# Mutating a nanobody against a PIN domain protein

## The starting design

The starting design is a nanobody (VHH) modelled against a PIN domain-containing protein from Gammaproteobacteria.

Target sequence: MNWFVDTSALVKLYHQEIGTNNFVNSLHQQDNLVITITDISIIECHSALMKRVRIGEMSLKNVREALTLFEQEIEKFHLVEVDVFAKEFAKHLLNKIAHQRNLATLDAMQLATAILSHQTKTIDYFVACDNRLLNFAKQYFKTFNPEIESI

Starting binder sequence: QVQLQESGGGLVQAGGSLRLSCAASGSIGSIFTSGWYRQAPGKEREFVATIFDNVITNYADSVKGRFTISRDNAKNTVYLQMNSLKPEDTAVYYCAVLQEAPDYPHTLQSYWGQGTQVTVSS

Computed backbone of the complex, before any changes:
Amino acid sequence: MNWFVDTSALVKLYHQEIGTNNFVNSLHQQDNLVITITDISIIECHSALMKRVRIGEMSLKNVREALTLFEQEIEKFHLVEVDVFAKEFAKHLLNKIAHQRNLATLDAMQLATAILSHQTKTIDYFVACDNRLLNFAKQYFKTFNPEIESI
Amino acid sequence: QVQLQESGGGLVQAGGSLRLSCAASGSIGSIFTSGWYRQAPGKEREFVATIFDNVITNYADSVKGRFTISRDNAKNTVYLQMNSLKPEDTAVYYCAVLQEAPDYPHTLQSYWGQGTQVTVSS
Repeated sequence: MNWFVDTSALVKLYHQEIGTNNFVNSLHQQDNLVITITDISIIECHSALMKRVRIGEMSLKNVREALTLFEQEIEKFHLVEVDVFAKEFAKHLLNKIAHQRNLATLDAMQLATAILSHQTKTIDYFVACDNRLLNFAKQYFKTFNPEIESI
Repeated sequence: QVQLQESGGGLVQAGGSLRLSCAASGSIGSIFTSGWYRQAPGKEREFVATIFDNVITNYADSVKGRFTISRDNAKNTVYLQMNSLKPEDTAVYYCAVLQEAPDYPHTLQSYWGQGTQVTVSS
């Protein structure tokens, strides 16, 4: 089982919020699970957790503890690089679809990397909590949104 | 192979307390998460609590404030302290561990105990 995990879902491991219980429960149900993230997911996770300080959902102390744990856990994930080919493919995705629907730059990079990574190692689920990203991802992958379901 | 052995279940009166233990043995690697699940007769297995590296804990709404999960890394043992028990807590309680496979980096393997019965009488 291989999950490509977007940052919108990944942060739920490090901050108890809507979808955390479904995500954790679904983790334990899988056989031989690989969690795949991108190198930009590392930066995004720092940004997303710090946002929770700004909006009053976490203390700065708690965010620092969560980020320390996250940095230690990266070695347990399958880390893929957003390389030159992924960036070129992200431009292609944006040129093809963004004139009709909004796809953020970082979401395009994540989706492009997932599609290219799938060619060498099958991705069974694209895991995210942003409905706009999921609507694009459903064209290429089975999806899992832990805010609404368990698998 | 990892073996999980639950203990500490039994019969208790409503309002009482129990402490469940889950001892891990065998090829213990780098643990990602540990948790407790329960299954009442005729119901699906449901989430109770998880612990992520002794730092981040998650609880089902039905047990928040009454149950506490903890882990002793030196003993490879996960605990569930159950206070203010109710008849609705009657179930078989299962321990689960998700750890990195010793020979396959970036691969997480799930292990389950055989369960321990908790019965709460009114």

Nobody has measured binding here: every structure and outcome is a computed prediction. Numbering is sequential along each chain and follows no antibody scheme.

The binder's CDR1 rests Phe32 against target Leu13, Ile35, Glu73, Lys76 and Phe77. In CDR2, Phe52 and Ile56 cover target Tyr14 and Leu69. CDR3 meets the target's strands, where binder Leu108 pairs backbone to backbone with target Leu33. The framework joins in, with binder Tyr37 and Trp112 against target His28.

## Tyr59 to Thr and Leu108 to Ile

Together, Tyr59 to Thr in CDR2 and Leu108 to Ile in CDR3 are predicted to destabilize the complex severely. In the starting design, binder Tyr59 hydrogen-bonds through its backbone to target Asn21, while binder Leu108 pairs with target Leu33 and leans on Ile35.

The variant cannot be placed reliably on the target, so there are no new contacts to interpret. Both replacements branch close to the backbone and might strain it, but neither can be singled out. The starting design remains the baseline, the design on which the next variant is built.

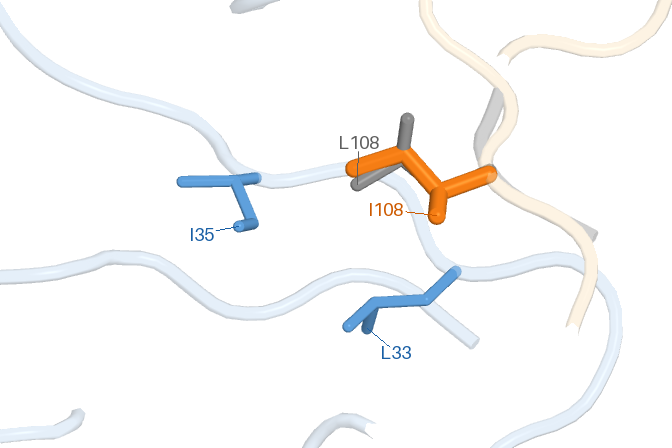
Leu108 to Ile, with the old side chain in gray, the new one in orange, and target Leu33 and Ile35 in blue. The close-ups each come from a single predicted structure, whose polar contacts are dashed; the description keeps to bonds found in a majority of the models.

## Glu100 to Leu

For Glu100 to Leu, predicted binding to the target is higher. This CDR3 position lies against target Lys76 before and after, although binder Phe32 loses its own contact with that lysine.

Glutamate looks like a natural partner for lysine, yet it forms no salt bridge here. Leucine may better suit the hydrocarbon stretch of the lysine side chain, and it has no charge to pull out of water. Leu100 enters the baseline.

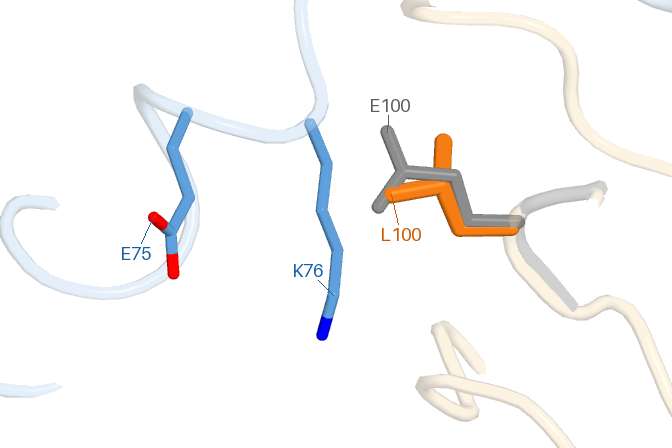
Glu100 to Leu beside target Glu75 and Lys76.

## Leu98 to Asn

Consider Leu98 to Asn in CDR3. It is predicted to hurt binding. Both side chains touch target Leu27, but a polar amide is probably a poorer neighbor for that nonpolar residue. Binder Ser110 gains hydrogen bonds to the backbone of target Gln30 and Asp31, while binder Tyr59 loses its bond to target Asn21. The baseline keeps Leu98.

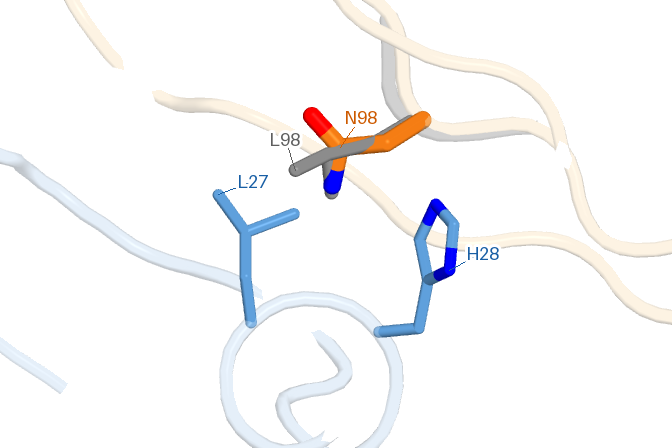
Leu98 to Asn beside target Leu27 and His28.

## Phe52 to Arg

Given Phe52 to Arg, the variant is expected to surpass the baseline in binding the target. In the baseline, this CDR2 phenylalanine rests on target Leu13 and Leu69. Arginine keeps both contacts, reaches target Tyr14, hydrogen-bonds to the Leu13 backbone and forms a salt bridge with Glu73.

The likely lesson is that this site has mixed chemistry: arginine's long stem covers nonpolar surface while its tip satisfies polar groups. Nearby, binder Val55 settles against target Glu65 and Leu69. Arg52 is carried forward.

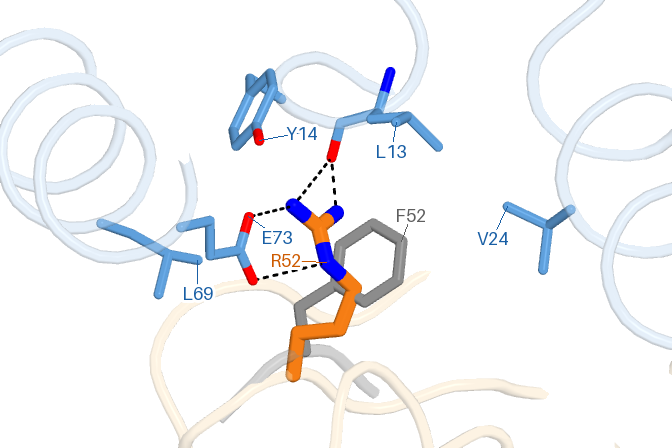
Phe52 to Arg among target Leu13, Tyr14, Leu69 and Glu73.

## Leu108 to Phe

Carrying Leu108 to Phe, the binder is predicted to attach about as firmly as before. The ring preserves leucine's backbone pairing and its contacts with target Leu33 and Ile35, and extends to Lys76 and Phe77. Losses in CDR2, including the hydrogen bond from binder Asn58 to target Gln16, may offset this wider reach. The baseline is unchanged.

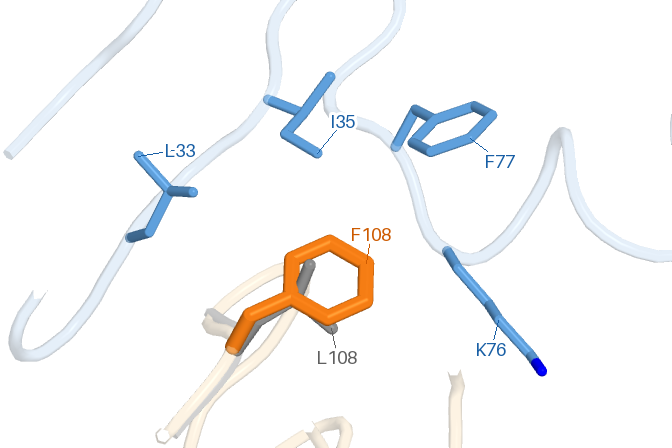
Leu108 to Phe with target Leu33, Ile35, Lys76 and Phe77.

## Ser110 to Ala

Ser110 to Ala leaves the nanobody a roughly equal binder in the prediction. The CDR3 serine hydrogen-bonds to the backbone of target His28, whereas alanine, lacking a hydroxyl, only grazes target His28 and Gln30. The bond seems dispensable, perhaps because water is an equally good partner. Ser110 stays in the baseline.

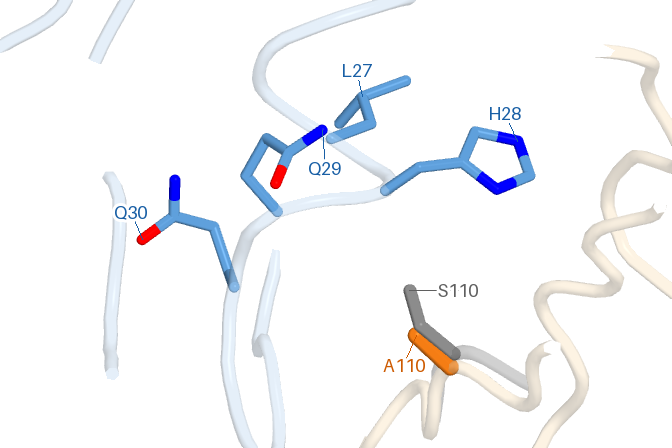
Ser110 to Ala near target Leu27, His28, Gln29 and Gln30.

## Ile56 to Arg

The computed outcome of Ile56 to Arg is a less stable complex. This CDR2 isoleucine sits on target Tyr14, Ala66 and Leu69. Arginine still covers the latter two and hydrogen-bonds to the backbone of target Tyr14 and Glu65.

However, binder Arg52 loses its packing against target Leu13, Tyr14 and Leu69. Two long, positive side chains may crowd or repel each other on this patch. The baseline retains Ile56.

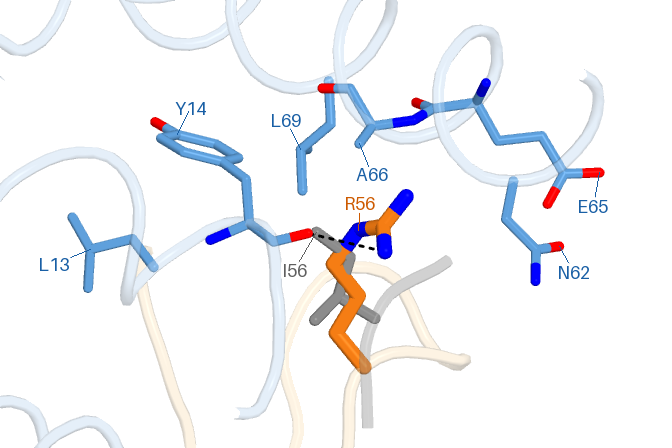
Ile56 to Arg among target Tyr14, Glu65, Ala66 and Leu69.

## Thr33 to Ser and Arg52 to Trp

For Thr33 to Ser with Arg52 to Trp, modelled binding is lower. In CDR1, serine keeps threonine's contact with target His28 and adds a hydrogen bond to it. Tryptophan touches target Leu13 and Leu27 and hydrogen-bonds to Glu73, but gives up the salt bridge, the bond to the Leu13 backbone and the contacts with Tyr14 and Leu69.

Binder Asp53 also ends up near target Glu73, bringing negative charges together. The changes around position 52 are a plausible cause, though the serine is not tested separately. Neither mutation is kept.

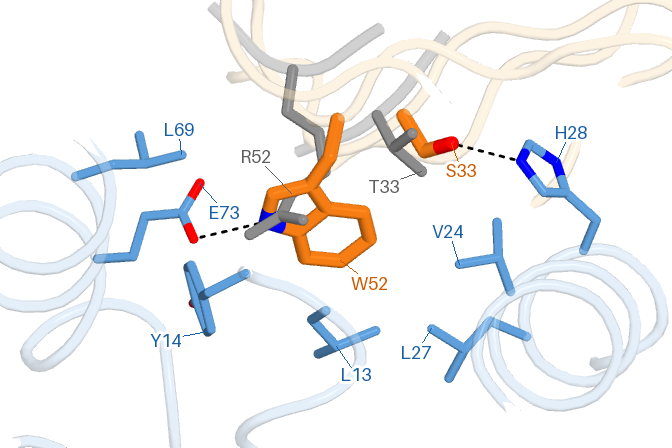
Arg52 to Trp and Thr33 to Ser with target Leu13, Leu27, His28 and Glu73.

## Thr33 to Leu and Leu108 to Phe

Now take Thr33 to Leu with Leu108 to Phe. The pair makes little difference to predicted binding. Where threonine touches only target His28, leucine also reaches Val24 and Leu27. Binder Phe108 again extends to target Lys76 and Phe77, and its backbone pairing now includes Asn32.

Meanwhile, binder Phe32 slips off target Lys76, and binder Arg52 off target Tyr14 and Leu69. Gains and losses may cancel, and the baseline stays as it is.

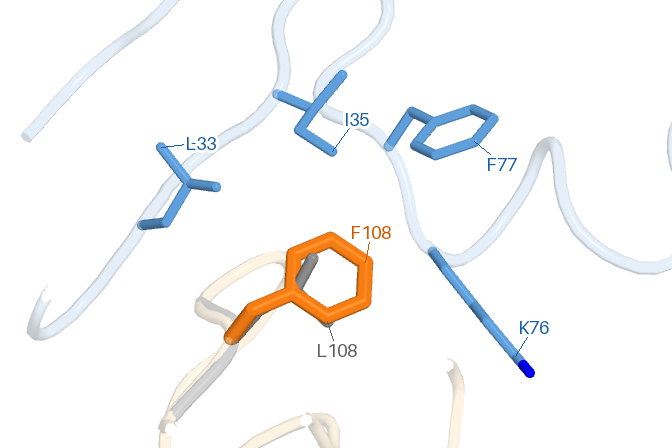
Leu108 to Phe beside target Leu33, Ile35, Lys76 and Phe77.

## Thr107 to Asp

Given Thr107 to Asp, the variant is expected to fall far short of the baseline in binding. The CDR3 threonine rests on target Asn32, while aspartate only brushes Asn32, Leu33 and Val34. Binder Leu98 also loses contact with target Leu27.

Threonine favors an extended backbone and may support the pairing next door at position 108. Aspartate is less suited to that shape, and its charge is costly to shield from water. Thr107 stays.

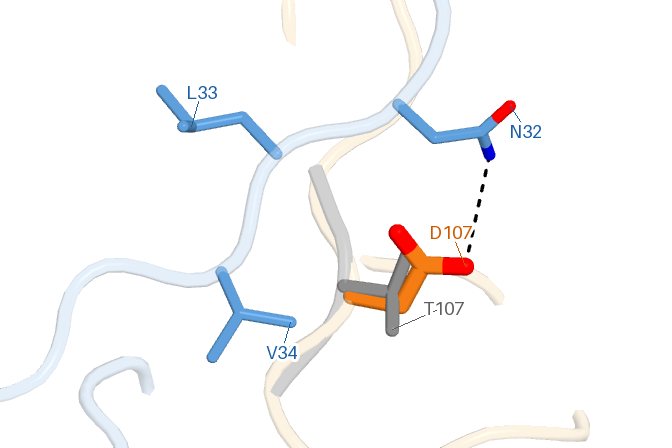
Thr107 to Asp near target Asn32, Leu33 and Val34.

## His106 to Tyr and Thr107 to Glu

Carrying His106 to Tyr and Thr107 to Glu, the binder is predicted to attach much less firmly. The CDR3 histidine hydrogen-bonds to the backbone of target Glu75 and Phe77 and lies against Phe77 and His78. Tyrosine keeps the packing and adds target Val34, but loses the hydrogen bonds. Glutamate retains threonine's contact with target Asn32 and also touches Val34, while binder Gln109 loses its bond to Asn32.

Both variants with an acid at position 107 fare badly, which suggests that negative charge is unwelcome there, although losing the histidine could matter as much. Both mutations are dropped.

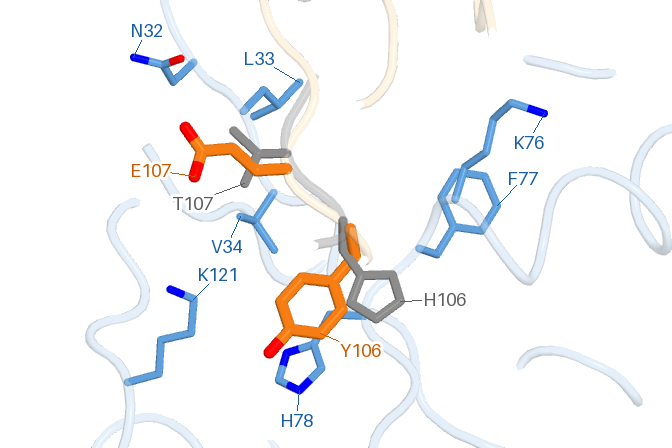
His106 to Tyr and Thr107 to Glu with target Asn32, Val34, Phe77 and His78.

## Arg52 to His

Arg52 to His leaves predicted binding about as strong as the baseline's. Like arginine, histidine covers target Leu13, Tyr14 and Leu69 and bonds to the Leu13 backbone. A hydrogen bond to target Glu73 replaces the salt bridge.

A salt bridge therefore seems optional. What arginine and histidine share, and phenylalanine and tryptophan lack, is polar bonding to both of these target partners. The baseline keeps Arg52.

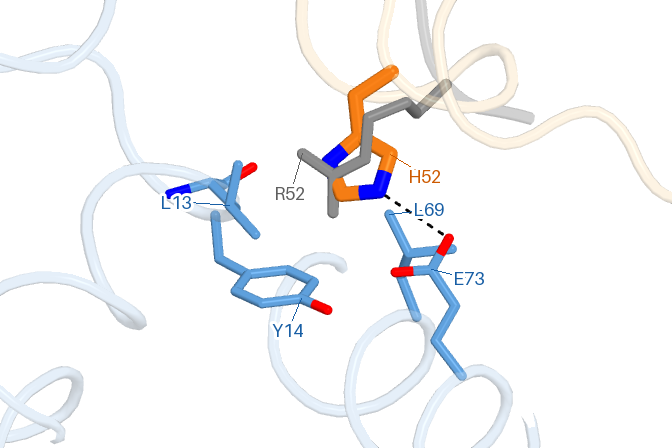
Arg52 to His among target Leu13, Tyr14, Leu69 and Glu73.

## Asn58 to Phe

The predicted outcome of Asn58 to Phe is a more stable complex. The CDR2 asparagine touches target Gln16 and Thr20 and hydrogen-bonds to Gln16. Phenylalanine gives up that bond but spreads across target Leu13, Tyr14, His15, Gln16 and Thr20, and the backbone of binder Tyr59 picks up a bond to Gln16.

The broad ring probably buries surface that the small amide leaves open. Phe58 joins Arg52 and Leu100 in the baseline.

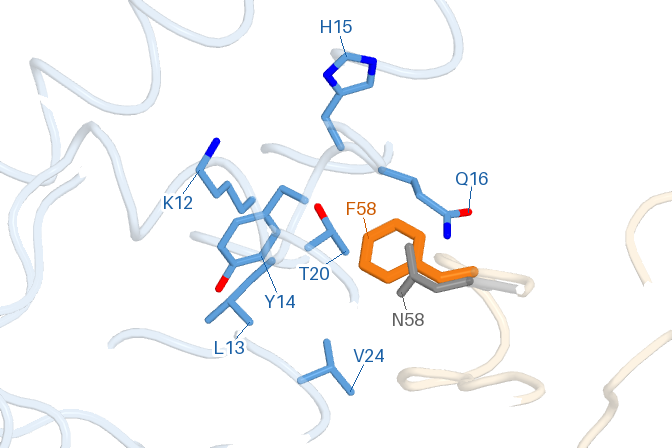
Asn58 to Phe with target Leu13, Tyr14, His15, Gln16 and Thr20.

## Thr33 to Leu and Leu108 to Phe, with Phe58 present

For Thr33 to Leu with Leu108 to Phe on this baseline, computed binding is higher. Binder Leu33 adds target Leu27 to the existing His28 contact. Binder Phe108 adds packing against target Lys76 and Phe77 and backbone pairing with Asn32. Binder Ser30 regains a hydrogen bond to target Lys76, though binder Arg52 loses some packing.

The same pair is neutral without Phe58, so its value appears to depend on the surrounding sequence. The contacts do not clearly show why, or which mutation contributes more. Both are carried forward.

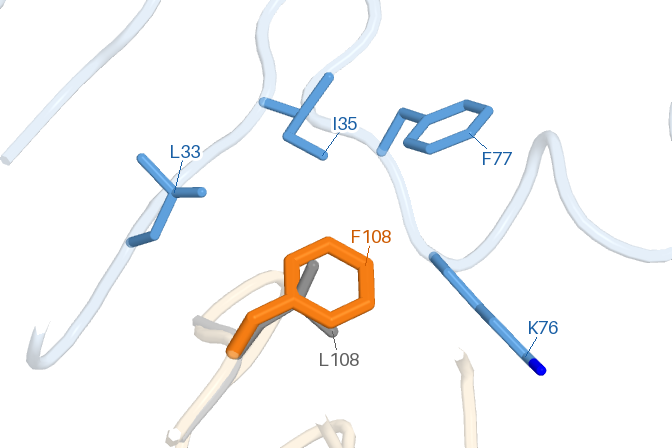
Leu108 to Phe among target Leu33, Ile35, Lys76 and Phe77.

## Asp53 to Leu

Let's look at Asp53 to Leu in CDR2. It hardly changes predicted binding. Either side chain rests on target Leu69, and binder Phe58 gains a contact with target Val24. Leucine finds no additional partner, which may explain why a nonpolar side chain brings no clear benefit. Asp53 stays.

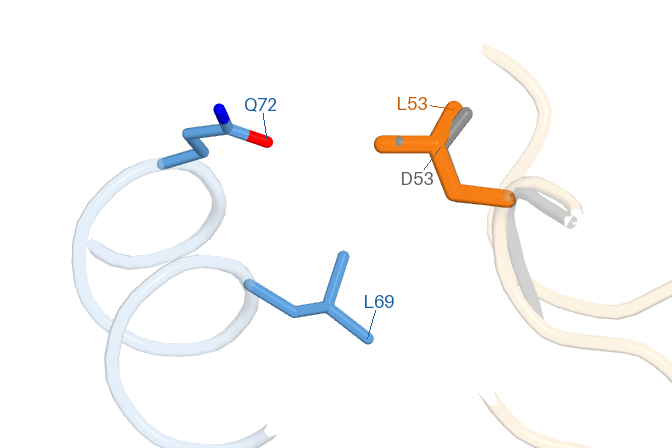
Asp53 to Leu near target Leu69 and Gln72.

## The final design

The best design overall combines Thr33 to Leu, Phe52 to Arg, Asn58 to Phe, Glu100 to Leu and Leu108 to Phe. It is predicted to bind far better than the starting design, and its interface is modelled with confidence.

Final binder sequence: QVQLQESGGGLVQAGGSLRLSCAASGSIGSIFLSGWYRQAPGKEREFVATIRDNVITFYADSVKGRFTISRDNAKNTVYLQMNSLKPEDTAVYYCAVLQLAPDYPHTFQSYWGQGTQVTVSS

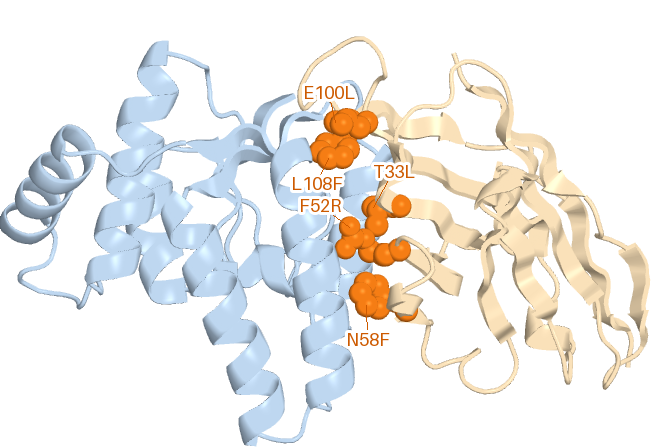
The whole final complex, with the target in pale blue, the binder in pale orange and the mutated side chains as orange spheres.

## What this target wants from a binder

The predictions favor nonpolar side chains over much of the target's helical surface: binder Ile56 on target Tyr14 and Leu69, Leu98 on target Leu27, Leu100 on target Lys76, and Phe58 across target Leu13 through Gln16. Binder position 52 does best with arginine or histidine, which bond to both the target's Leu13 backbone and Glu73.

Along the target's strands, they favor keeping binder His106, Thr107 and the backbone pairing at position 108. Binder Leu33 and Phe108 help as a pair once Phe58 is present, while positions 53 and 110 tolerate the replacements tried.

In the binder, the predictions argue against an acid at 107, a polar amide at 98 and an arginine at 56 beside Arg52. They also disfavor the pairs Thr59 with Ile108, Ser33 with Trp52, and Tyr106 with Glu107.